The surface covered by this nanobody is a pair of helical stretches and their connecting loop on a host-nuclease inhibitor protein from a viral metagenome. All structures and outcomes here are predictions from a structural model, plausible but untested by experiment.

Target: MSEAINDLKRCVKQYRDVDNEIRILNKNVYEKREARRIVEMEMCDLIKLRQFDSVDKLKIDDDGSTIKIQRPDTYSKAWSLSKKELESLVTGYFQSTNRFNAEECVTYIVEQRKKSLVGKEFEFSRVIPEE

Starting binder: QVQLQESGGGLVQAGGSLRLSCAASGSTSSIDLMGWYRQAPGKEREFVAGITSDGSTNYADSVKGRFTISRDNDTVYLQMNSLKPEDTAVYYCAALVFLAREVLTLRDYWGQGTQVTVSS

Modelled complex:
């Protein structure tokens, strides 16, 4: 009984210590993400210059990584269909048609999502070669 | 596979009431849209009422104010009040179900129907 209490106390302290480390790491990740976002804004201003109009990849010779540039209106955002989003789209279909046609409903869903998924901003992604 | 089973039909005098039920079975997830259609002799099947999984409802103009659709999970109900002889029809339960949401596999399912007869 008392050994279990001492073991529990030890575990609770270890839990807190690891949790504190995780909180510090999360703060650092947030700060680094903000720093990267600021650099991306500057890259956006540069890549908009006419001399770079046809550039869609930036190769980094040091480590072989590549930065892909996605220009506005040239790409679709990743399709992510949560249960809640689908529920709302089915409601839209039903309210506009009063019909229970599965093929029509899917067509409606695809059309509505295409309108909402066109990327409107420059996006940068870095591809690192596998080891 | 989803199966829909209607119940609650019958014979009623004009001005009376009936309550239809439709139970869905065989679904592994919530049903996205449920409702009722009807078909009178010599006529085409027509929409009566529907209810979505978020509770949104709609009704045919001919039944607004007299019929109320409601839902408890995979069972849909149609409360029919102030019934008229022109409400006489076979009433069909209908449902739309996503079998696989990520690839937009959607199916419509229909019950076998229940007779409602309204005598004058």
């Amino acid at each position: 009984m008392s050994e279990a209490i001492n073991d529990l106390k030890r575990c609770v302290k270890q839990y807190r210590d690891v949790d504190n480390e995780i909180r510090i790491l999360n703060k650092n990740v947030y700060e680094k993400r903000e720093a990267r976002r600021i650099v991306e804004m500057e890259m956006c201003d540069l890549i908009k210059l006419r001399q770079f109009d046809s550039v869609d990849k930036l190769k980094i010779d040091d480590d072989g990584s590549t930065i892909k540039i996605q220009r506005p209106d040239t790409y679709s955002k990743a399709w992510s269909l949560s249960k809640k989003e689908l529920e709302s789209l089915v409601t839209g279909y039903f309210q506009s048609t009063n019909r229970f046609n599965a093929e029509e409903c899917v067509t409606y869903i695809v059309e509505q999502r295409k309108k909402s998924l066109v990327g409107k901003e420059f996006e940068f992604s870095r591809v690192i070669p596998e080891e | 596979q989803v199966q829909l089973q209607e119940s609650g039909g019958g014979l009623v005098q004009a001005g009376g009431s009936l309550r239809l039920s439709c139970a869905a079975s065989g679904s592994t997830s919530s049903i996205d849209l449920m409702g009722w259609y009807r078909q009178a002799p010599g006529k085409e099947r027509e929409f009566v009422a529907g209810i979505t999984s978020d509770g949104s409802t709609n009704y045919a103009d001919s039944v607004k104010g007299r019929f109320t659709i409601s839902r408890d999970n995979d069972t849909v109900y149609l409360q029919m009040n102030s019934l008229k002889p022109e409400d006489t029809a076979v009433y069909y339960c209908a449902a739309l179900v996503f079998l696989a949401r990520e690839v937009l596999t959607l199916r419509d399912y229909w019950g076998q129907g229940t007779q409602v007869t309204v005598s004058s």

Numbering runs sequentially along each chain, not by an antibody scheme. At the start, binder L33, Y37, F47, A94 and L96 surround target F100, while CDR2 meets target T91 and F94. Each step makes swaps in the template, the best design so far.

Q: Is the predicted effect of G35L+G50N+S56A on affinity positive, negative, or null?

A: Strongly negative, so the template stays. Both binder glycines graze target F100, and binder S56 skims target T91, F94 and Q95. The variant cannot be placed reliably, perhaps because side chains replacing the glycines crowd the target's ring.

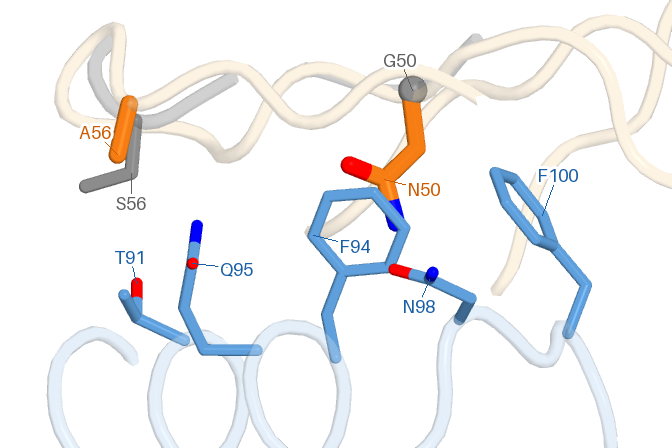
G50N and S56A are overlaid on the template's pose near target F94 and F100, with old side chains gray, new ones orange and target residues blue. In every panel, a dashed line is a polar contact in that particular model; the description keeps to bonds found in a majority of the models.

Q: What does M34V do to modelled affinity for the target?

A: It lowers it. M34, in CDR1, only brushes target F100, and the variant has no dependable pose, so contacts do not explain the loss.

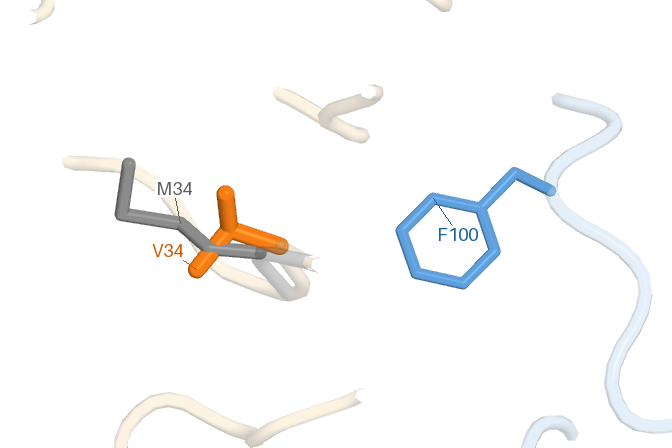
M34V is shown with target F100.

Q: Is G50D+S56P+N58P expected to render the binder less effective at binding?

A: Yes, far less effective. Of these CDR2 residues, N58 does most, resting on target F94 and hydrogen bonding to target N98. No convincing complex forms. Proline cannot supply that side-chain bond and may distort the loop, while aspartate may sit poorly beside the target's aromatic rings.

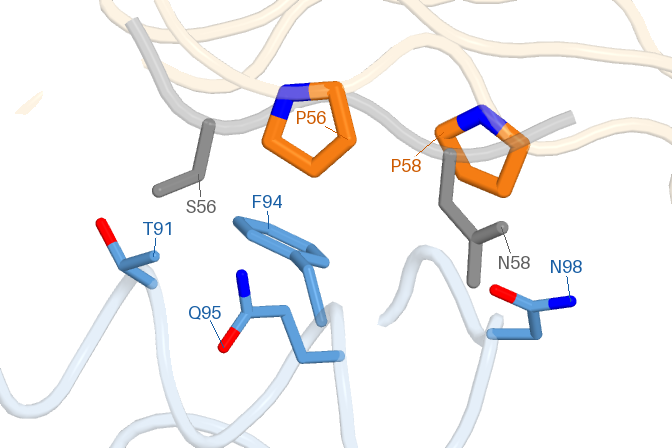
N58P and S56P are shown with target T91, F94, Q95 and N98.

Q: Does the D108Y variant show enhanced predicted affinity over the template?

A: No, greatly diminished. D108, in CDR3, lies against target A102 and hydrogen bonds to its backbone. With tyrosine the pose is uncertain, suggesting that a bulky ring cannot reproduce this close polar contact.

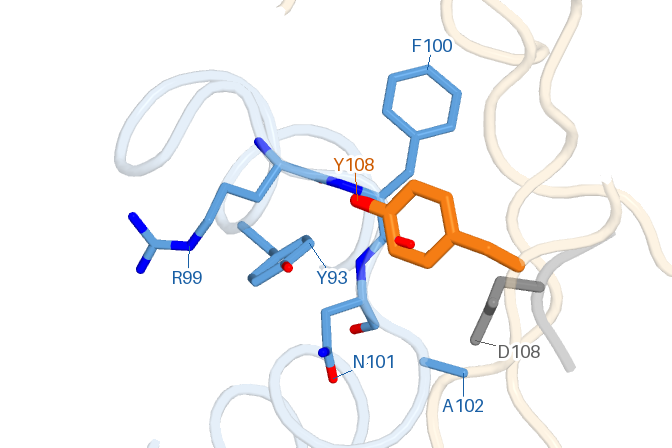
D108Y is overlaid on the template's pose near target F100, N101 and A102.

Q: Is the computed effect of A94S on affinity positive, negative, or null?

A: Negative, by a wide margin. The methyl group of A94, in CDR3, touches target F100. Serine yields no reliable placement, plausibly because burying a hydroxyl against that ring is costly.

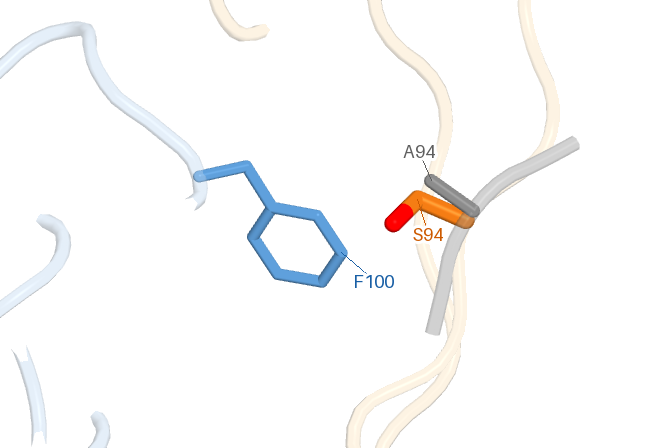
A94S is shown with target F100.

Q: What does L33Y+S53Y+L96Y+D108M do to predicted affinity?

A: It lowers it sharply. Binder L33 and L96 flank target F100, binder D108 bonds to the target's backbone, and binder S53 just reaches target E87. The variant finds no clear pose. Crowding and the lost bond are both possible causes.

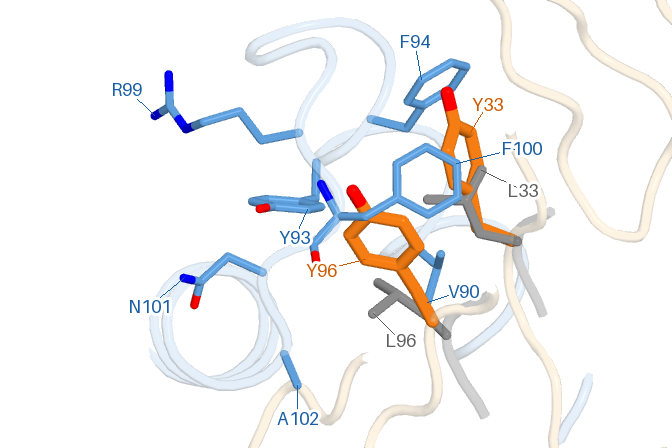
L96Y and L33Y are overlaid on the template's pose near target V90, F94 and F100.

Q: Does D108W render the binder less effective at binding in the model?

A: Yes, much less effective, with no trustworthy pose. Tryptophan, like tyrosine, removes the carboxylate that bonds to the backbone of target A102, reinforcing the inference that large rings suit this position poorly.

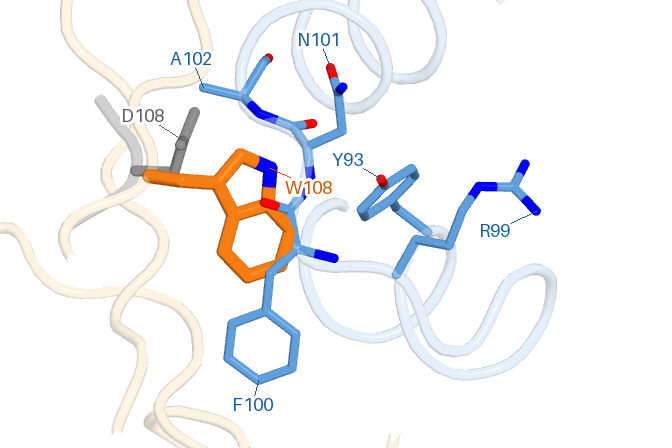
D108W is overlaid on the template's pose near target F100, N101 and A102.

Q: Does the S30F variant show enhanced computed affinity over the template?

A: No, comparable, and the swap is not kept. S30, in CDR1, hardly meets target K83, whereas phenylalanine leans on target K83 and E87. Covering these charged, flexible side chains probably offers little reward.

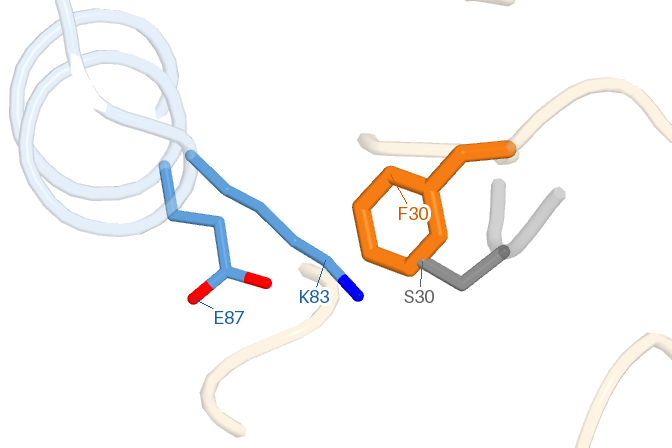
S30F is shown with target K83 and E87.

Q: Is the predicted effect of S56T+N58H+L96F+D108F on affinity positive, negative, or null?

A: Heavily negative. Besides altering the lightly engaged binder S56, the step replaces the binder's hydrogen-bond partners for target N98 and A102 and enlarges its leucine beside target F100. Without a credible pose, the blame cannot be divided, although another ring at binder position 108 is a likely contributor.

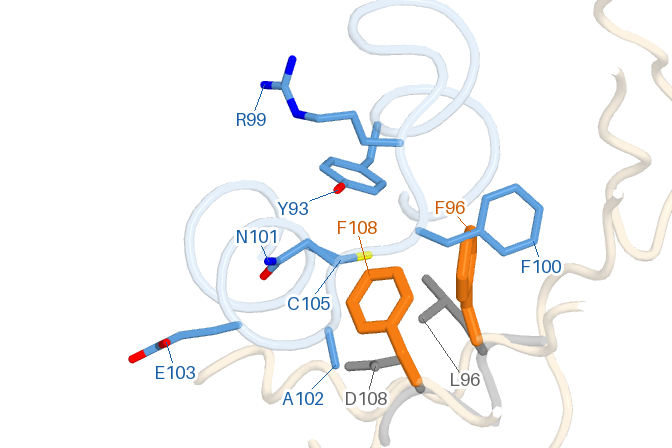
L96F and D108F are overlaid on the template's pose near target F100, A102 and C105.

Q: What does S30R+G35I+L96V+D108E do to expected affinity?

A: It lowers it greatly, leaving the pose unresolved. Arginine brings like charge toward target K83, isoleucine adds bulk near target F100, and valine shortens the reach toward target C105. Glutamate keeps aspartate's charge but may overshoot the backbone of target A102. Any of these could matter.

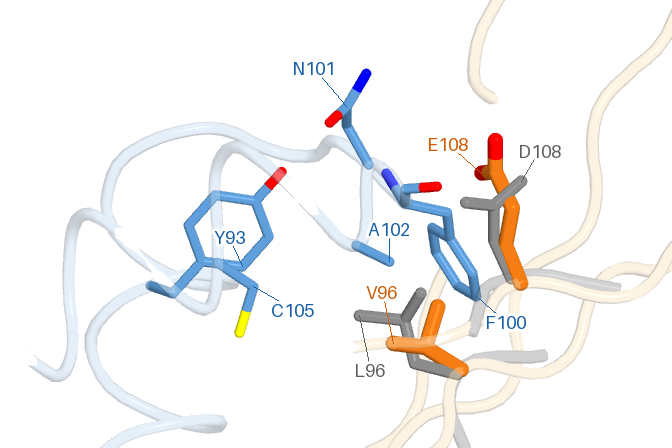
L96V and D108E are overlaid on the template's pose near target F100, A102 and C105.

Q: Is A94G+A95G+R101L predicted to make the binder less effective at binding?

A: Yes, less effective. In CDR3, A94 rests on target F100, A95 grazes it, and R101 lies along target K83 and L86. Leucine removes a like-charge pairing with that lysine, yet the variant has no settled pose. The glycines may cost packing and loosen the loop's base.

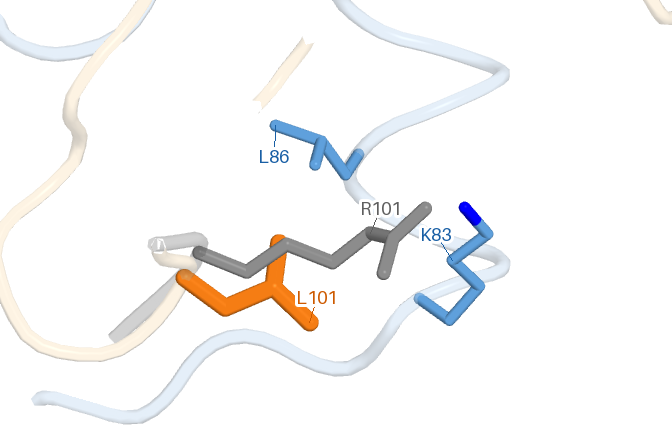
R101L is shown with target K83 and L86.

Q: Does the S30H+L33F+M34L+G50K variant show enhanced modelled affinity over the template?

A: No, diminished. Binder L33 sits against target F94 and F100, while the other swapped residues make only glancing contact. The new placement is uncertain, but phenylalanine and lysine could both crowd those rings.

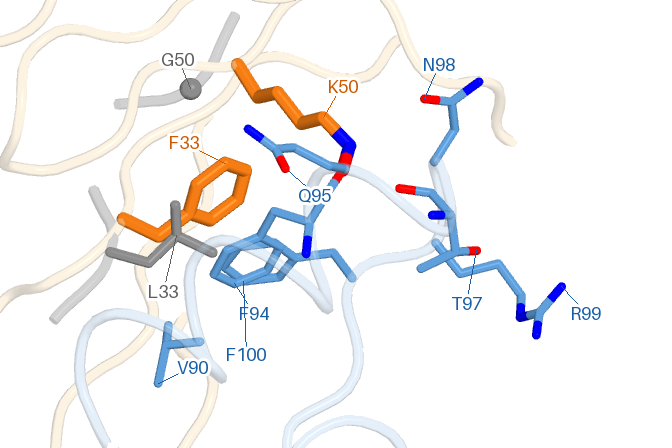
L33F and G50K are shown with target V90, F94 and F100.

Q: Is the computed effect of L96I+R101L+D108L on affinity positive, negative, or null?

A: Strongly negative. These CDR3 swaps give no dependable complex. Leucine at binder position 108 has no side-chain group to hydrogen bond with target A102, and isoleucine's earlier branch may fit target F100 and C105 poorly. The contribution of R101L cannot be separated.

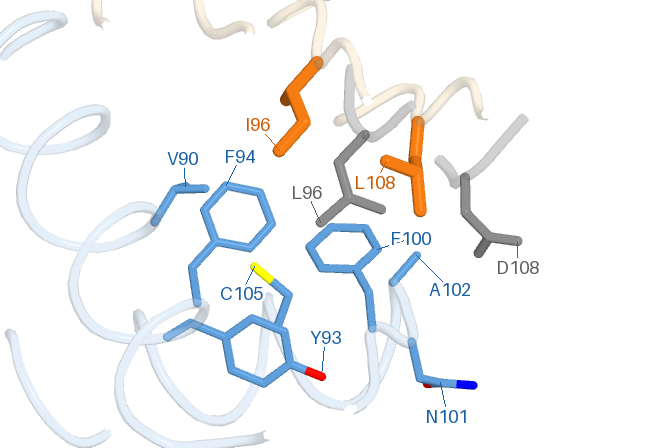
L96I and D108L are shown with target F100, A102 and C105.

Q: What does L33W+A95F+L96F+R101Y do to predicted affinity?

A: It lowers it steeply, and the starting design remains the template. Binder L33, A95 and L96 all border target F100, while binder R101 meets target K83 and L86. No clear pose emerges, probably because the added rings overfill the space around the target's phenylalanine.

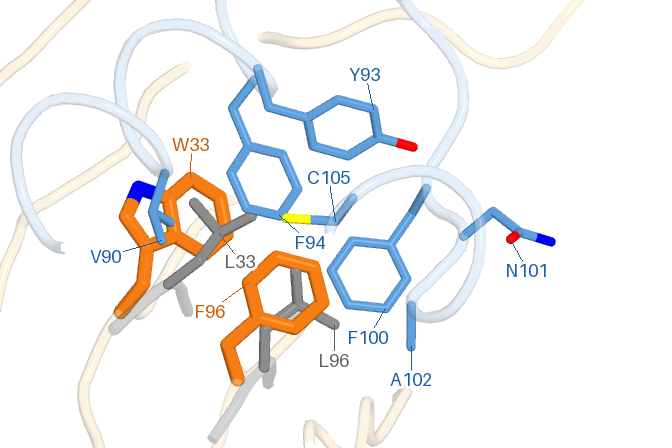
L96F and L33W are shown with target V90, F94, F100 and C105.

Q: Is D32L expected to render the binder less effective at binding?

A: No, more effective, and this variant becomes the template. D32, in CDR1, touches target V90, whereas leucine reaches both L86 and V90 on the target. Trading a charge for hydrocarbon likely suits this nonpolar patch. The gain comes despite lost packing by binder L96, F98 and D108 against target F100, V90 and A102, respectively.

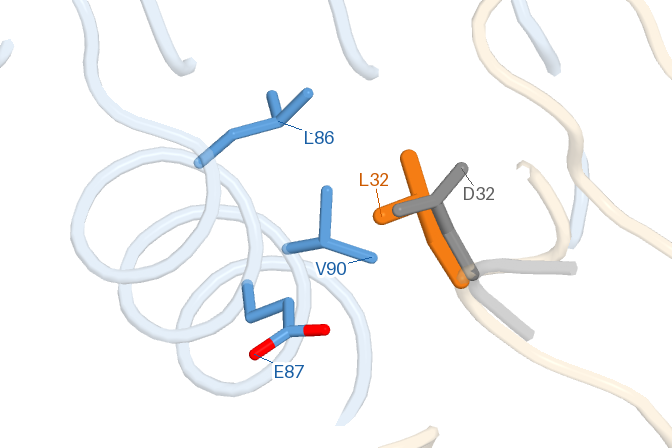
D32L is shown with target L86, E87 and V90.

Q: Does the I51L variant show enhanced predicted affinity over the template?

A: No, comparable, so binder I51 stays. Either side chain at this CDR2 position scarcely reaches target F94, which may be why the swap matters little.

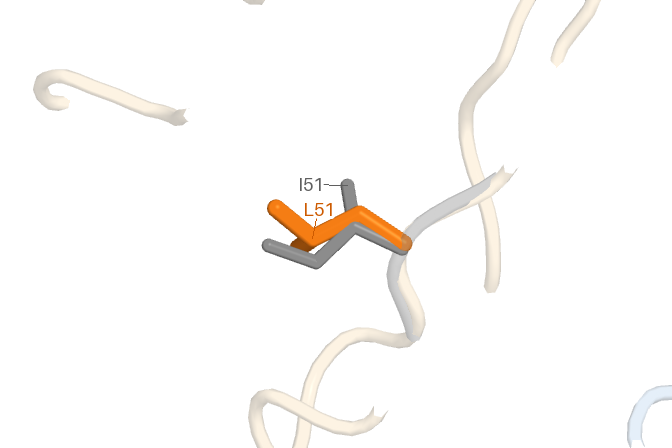
I51L is shown with no target residue near enough to draw.

Q: Is the modelled effect of D54L+S56V+T57I on affinity positive, negative, or null?

A: Positive, and these CDR2 swaps join D32L in the template. Binder position 54 trades a hydrogen bond to target T91 for packing against target E87, while binder T52 regains its bond to that threonine. Binder V56 settles on target T91 and Q95, which serine only skims, and binder position 57 stays marginal. Fuller coverage of the helix may explain the gain, though no swap is tested alone.

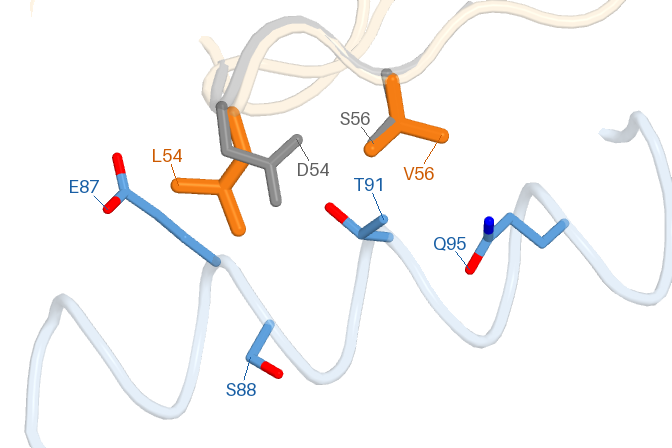
S56V and D54L are shown with target E87, S88, T91 and Q95.

Q: What does L33I+F98L+R101L+D108N do to predicted affinity?

A: It raises it, and all four swaps are kept. Binder I33 retains target F94 and F100 and adds target V90. Binder L98 keeps target L86 but lets go of target K83. Binder L101 picks up that lysine, giving up arginine's bond to the backbone of target L81.

Binder N108 keeps the backbone bond to target A102, adds one to target F100, and nestles against target N101 and A102. An amide can both donate and accept hydrogen bonds, which plausibly suits this backbone. Elsewhere, binder L96 regains target F100 and binder N58 gains packing with target N98, whose backbone loses its bond to binder Y37. The credit belongs to the group.

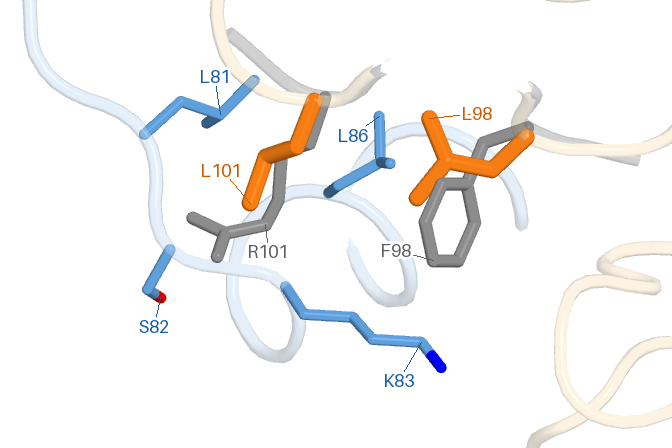
R101L and F98L are shown with target L81, S82, K83 and L86.

The best design overall carries D32L+L33I+D54L+S56V+T57I+F98L+R101L+D108N. It is predicted to bind far better than the start, with moderate confidence in its interface.

Final binder: QVQLQESGGGLVQAGGSLRLSCAASGSTSSILIMGWYRQAPGKEREFVAGITSLGVINYADSVKGRFTISRDNDTVYLQMNSLKPEDTAVYYCAALVLLALEVLTLRNYWGQGTQVTVSS

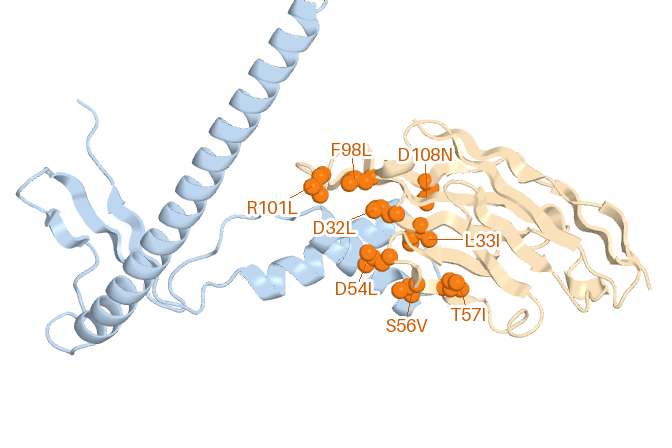
The final complex shows the target in pale blue and the binder in pale orange, with side chains that differ from the start as orange spheres.

The predictions favor a snug, mostly nonpolar cradle for target F94 and F100, built from binder I33, Y37, F47, A94 and L96. They favor aliphatic side chains along the helices: binder L32, L98 and L101 over target K83 to V90, binder L54 and V56 over target E87 to Q95, and the unvaried binder L104 and L106 over target A102 to I109. Compact polar residues supply hydrogen bonds, with binder T52 meeting target T91, binder N58 meeting target N98, and binder N108 meeting the target's backbone.

The predictions argue most directly against large rings at binder position 108, serine at 94 and valine at 34. Replacing binder G35, G50, N58 or L96 also looks unfavorable, although that evidence comes only from combined swaps.